The starting design was a 126-residue nanobody modelled against a protein-tyrosine-phosphatase from Auchenorrhyncha, with its CDR3 lying along a target strand and its CDR2 against a helix.

Target sequence: MTVEVDSCPQQENDLGGDNNQKKTAVSDLFSISEVAPELLLCGAAAVNEDSLKAAGGVDCVISAAPELPPPPLPPQSLIMVLRIPVLDNLSEDILTHLHRVADCINEIKCKGGRTLVHCVAGVSRSASLCLAYLIKYHNMSLRRAFQHLRSRRRCVRPNSHFFYQLIQFEREVKGKASVEMRHNPAARAIIPDVYEEEYVKTLHYQNRNIGRH

Starting nanobody: QVQLVESGGGLVQAGGSLRLSCAASGLTFRLLTMAWFRRAPGKEREFVAAINTLFGETYYADSVKGRFTISRDHAKNTVSLQMNSLRPEDTAVYYCAADRIFDLRTTGRVEAYAYWGQGTRVTVSA

Numbering is sequential along each chain, and residues belong to the binder unless marked as the target's. In CDR3, R100 and F102 made backbone hydrogen bonds with the strand at target V81 and R83, while I101 and D103 added side-chain contacts. In CDR2, L54, F55 and E57 met the helix spanning target R100 to E107. In CDR1, R30 and L32 rested on target L78 and L82. All structures and effects on binding described here were computed, not measured.

Trial 1 made D103S, replacing an aspartate that lay against target R83 and formed a salt bridge with it. Relative to the template, the best design so far, the change was predicted to disfavor complex formation. The variant could not be placed reliably, plausibly because neutral serine cannot pair charges with arginine.

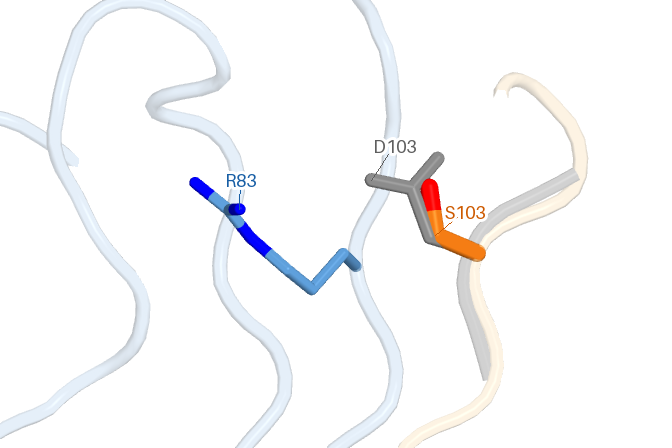
D103S laid onto the earlier design's pose beside target R83, with the old side chain gray, the new one orange and the target blue. In every panel, a dashed line is a polar contact in that particular model; some don't hold up in repeat predictions, and the text doesn't count them.

Trial 2 made Y59F in CDR2, where the tyrosine only grazed target R100. Predicted affinity stayed about the same, and the template was retained. F59 had no consistent target contact, suggesting that the hydroxyl had contributed little.

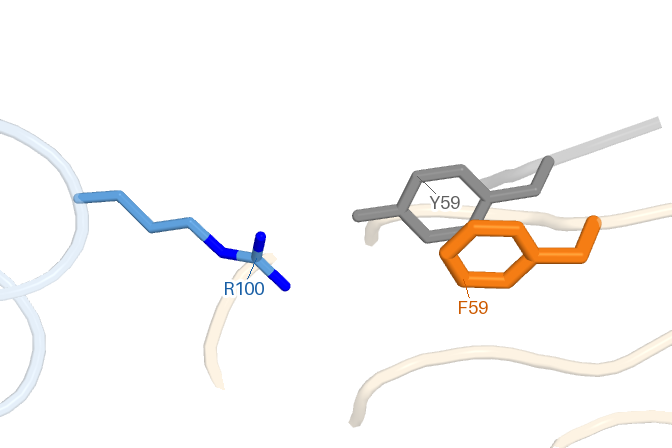
Y59F beside target R100.

Trial 3 made F102T, removing a ring that rested on target L82 while the residue's backbone bonded to target V81 and R83. The expected strength of binding shrank. No dependable pose emerged. Threonine can offer the same backbone bonds, so the loss probably reflected its smaller hydrophobic surface.

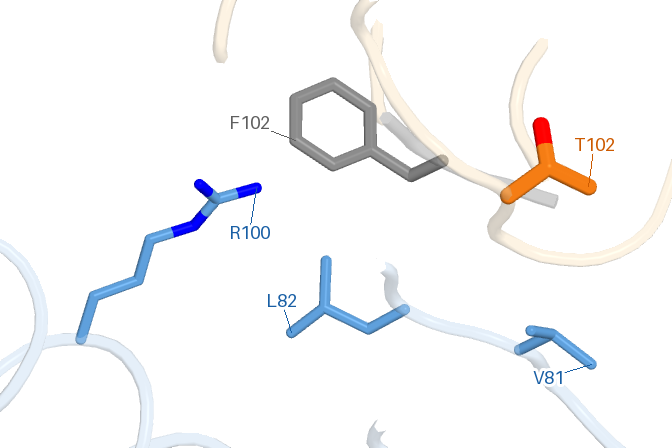
F102T with target V81, L82 and R100.

Trial 4 made E57D, shortening the acid that paired with target R100. The computed effect was favorable for binding, and the variant became the template. D57 kept the salt bridge, so the contacts did not explain the gain, although a shorter side chain may lose less freedom on binding.

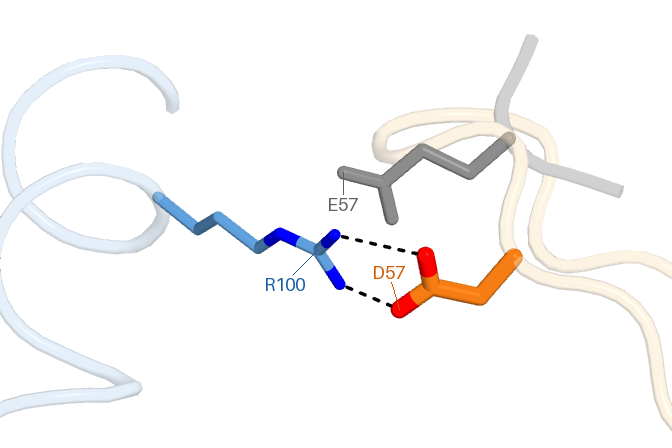
E57D beside target R100.

Trial 5 made I101V, trimming a side chain that sat against target V81. Relative to the template, the change was predicted to favor complex formation, and it was carried forward. V101 kept that contact, while binder R100 gained a hydrogen bond to the backbone of target P75 and contact with target L78. The smaller residue may have let CDR3 settle more closely.

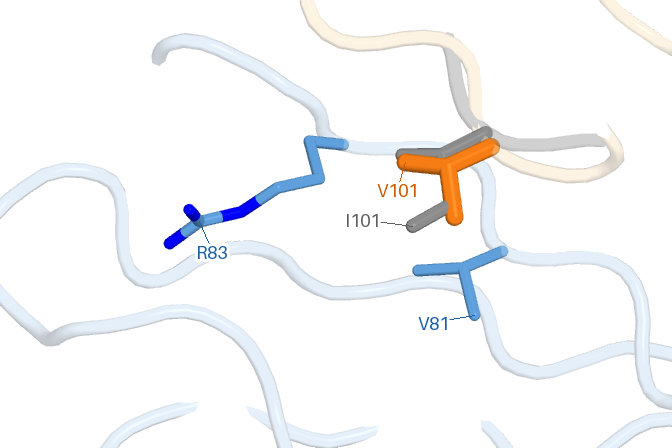
I101V with target V81 and R83.

Trial 6 made F55W, enlarging a ring that in this template touched target L82 and R100. Predicted affinity went up, and W55 joined the template. Its partners were unchanged, but the broader indole probably covered more of the leucine and the arginine's aliphatic stem, between strand and helix.

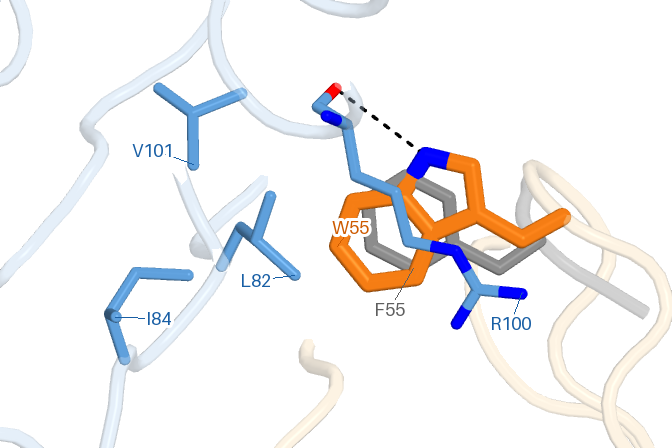
F55W with target L82, I84, R100 and V101.

Trial 7 combined W55F, at the contact with target L82 and R100, with V101W, at the contact with target V81. The expected strength of binding shrank sharply, and the binding mode became uncertain. Undoing the previous change presumably cost something, and the size of the drop suggested that tryptophan also fitted poorly at position 101.

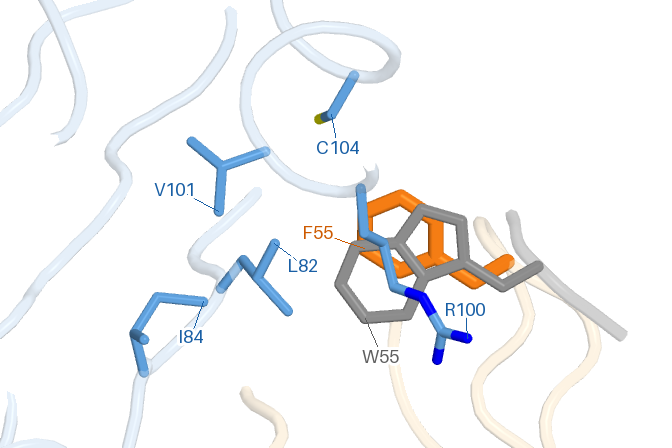
W55F with target L82, I84, R100, V101 and C104.

Trial 8 paired L54I with F102S. L54 had touched target C104, while F102 had bonded to the strand and covered target L82. The computed effect was strongly unfavorable for binding, and neither new residue could be located with confidence. Loss of the ring was a likely cause, given trial 3, but the two changes were not separated.

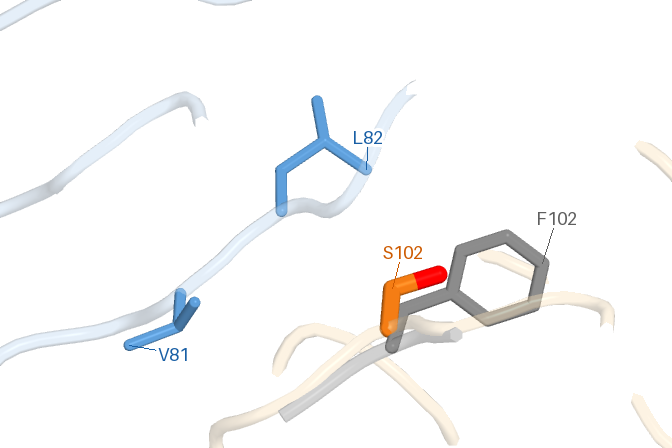
F102S with target V81 and L82.

Trial 9 made D103Y, putting an aromatic ring in place of the acid paired with target R83. Relative to the template, the change was predicted to disfavor complex formation strongly. No reliable pose resulted. With both small and large neutral replacements faring worse, the negative charge appeared to matter, and tyrosine may also have crowded the site.

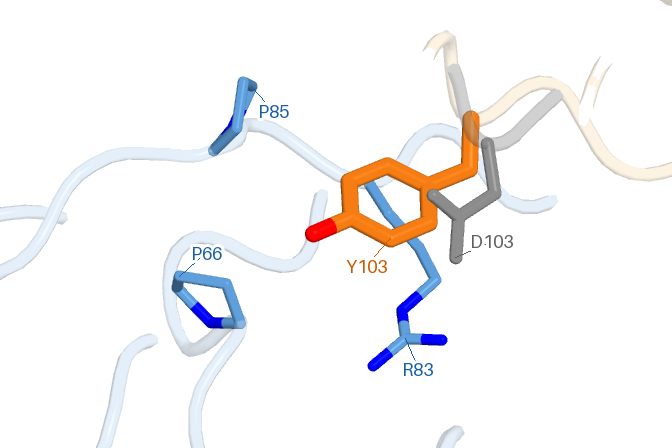
D103Y with target P66, R83 and P85.

Trial 10 combined V101F and F102N, altering the neighbors that lay on target V81 and L82, respectively. Predicted affinity went down steeply, and the variant's placement was uncertain. Extra bulk at position 101, a polar amide facing the target leucine, or both could have disturbed the strand pairing.

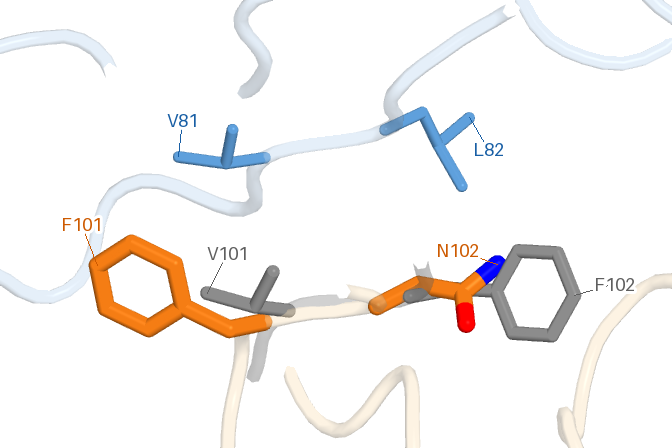
F102N and V101F with target V81 and L82.

Trial 11 made L54R, introducing a positive charge where leucine touched target C104. The expected strength of binding persisted at about the same level, and the template kept L54. R54 formed a salt bridge with target E107, while F29 gained contact with target K111 and W55 with target I84. These additions may only have offset the lost leucine packing and the cost of desolvating the charges.

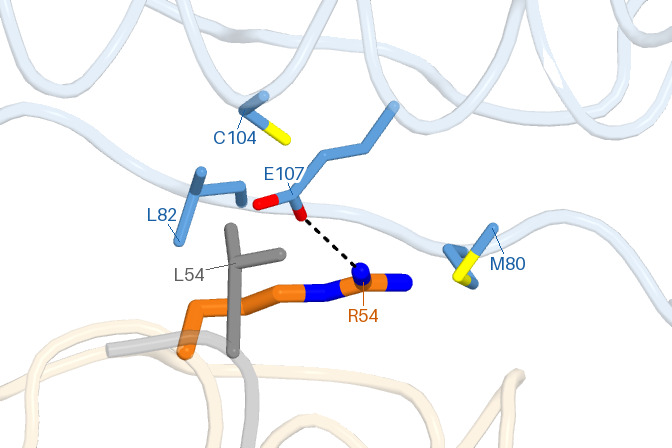
L54R with target M80, L82, C104 and E107.

Trial 12 made R105H in CDR3. The arginine had leaned on target P66 and hydrogen-bonded to its backbone, while lying near the like charge of target R83. The computed effect was roughly neutral for binding, and the change was not adopted. H105 only brushed target P85, and R30 gained contact with target L78. Reduced repulsion may have balanced the loss of the proline contacts.

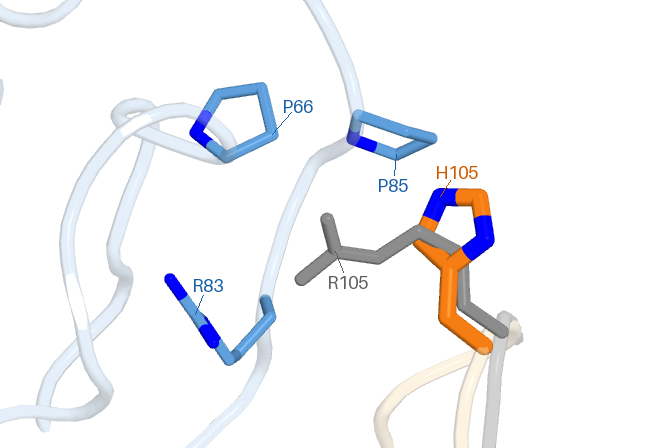
R105H with target P66, R83 and P85.

Trial 13 combined F29D in CDR1, where the ring lightly touched target M80, with V101T, where valine sat against target V81. Relative to the template, the pair was predicted to favor complex formation, and both were carried forward. The new residues kept those contacts, while R30 lost a hydrogen bond to the backbone of target D59. The contacts therefore did not account for the gain, and neither change could be credited alone.

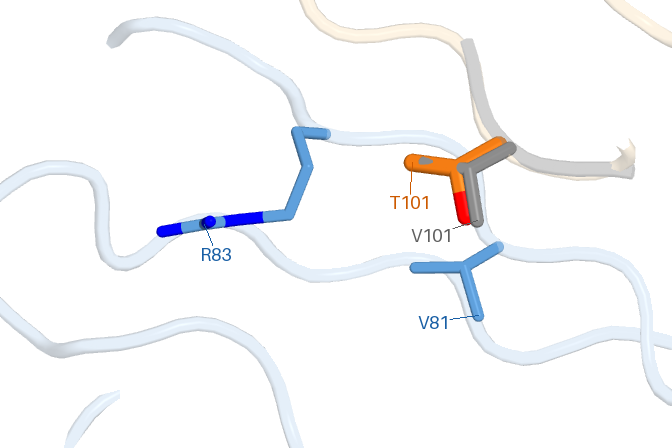
V101T with target V81 and R83.

Trial 14 made T101Y, replacing the small branched residue on target V81 with an aromatic one. Predicted affinity went down, and T101 stayed. Y101 still touched target V81 and even added a hydrogen bond to the backbone of target L73. The cost of accommodating the ring probably outweighed that bond, consistent with the paired changes that put tryptophan or phenylalanine here.

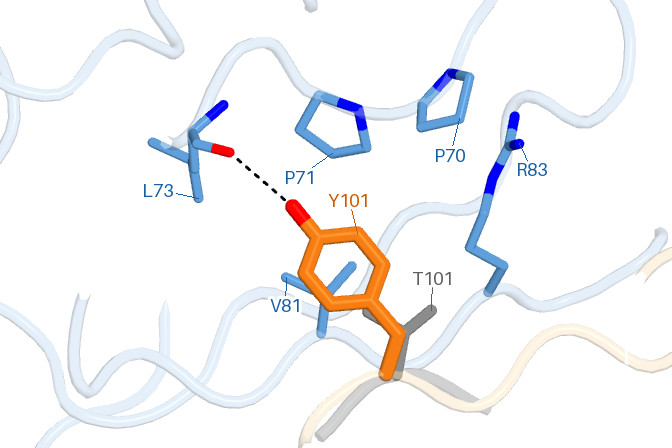
T101Y with target P70, P71, L73, V81 and R83.

Trial 15 made L54V, shortening the side chain on target C104. The expected strength of binding was essentially unchanged, and the template was retained. V54 still reached the cysteine, and W55 gained a hydrogen bond to the backbone of target R100. Together with L54R, this suggested a tolerant position.

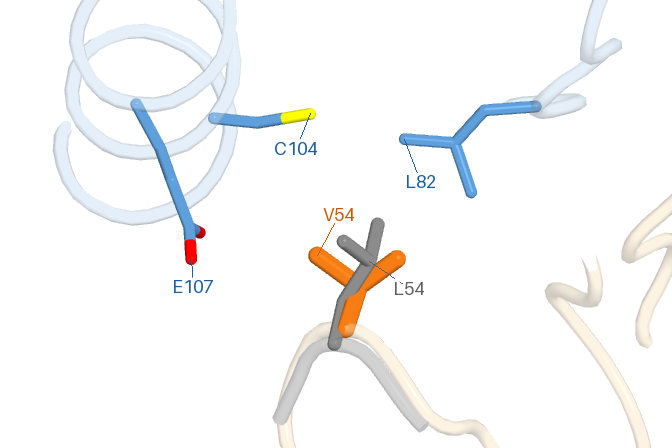
L54V with target L82, C104 and E107.

The highest-ranked design in the series came from trial 13 and differed from the start by F29D, F55W, E57D and I101T. Its predicted binding was far better than that of the starting design, and its interface was modelled with confidence.

Final nanobody: QVQLVESGGGLVQAGGSLRLSCAASGLTDRLLTMAWFRRAPGKEREFVAAINTLWGDTYYADSVKGRFTISRDHAKNTVSLQMNSLRPEDTAVYYCAADRTFDLRTTGRVEAYAYWGQGTRVTVSA

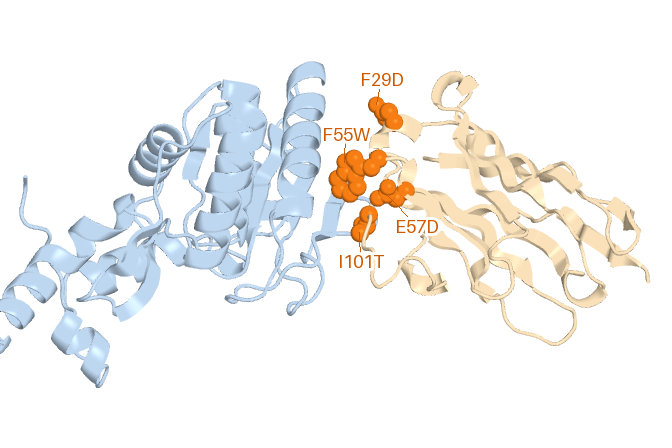
The whole final complex, with the target pale blue, the binder pale orange and the side chains that differ from the start as orange spheres.

Overall, the predictions favored a binder that paired its CDR3 backbone with target V81 and R83, with phenylalanine at position 102 covering target L82 and aspartate at 103 meeting target R83. Position 101 was best served by a small branched residue, valine or, alongside D29, threonine. In CDR2, they favored tryptophan at 55 across target L82 and R100, and a short acid at 57 paired with that arginine. L27, R30 and L32 completed the modelled interface over target D59, L78, M80 and L82 but were never varied, while positions 54, 59 and 105 tolerated the single changes tried. The predictions argued against bulky aromatics at 101, small polar residues at 102 and removal of the negative charge at 103.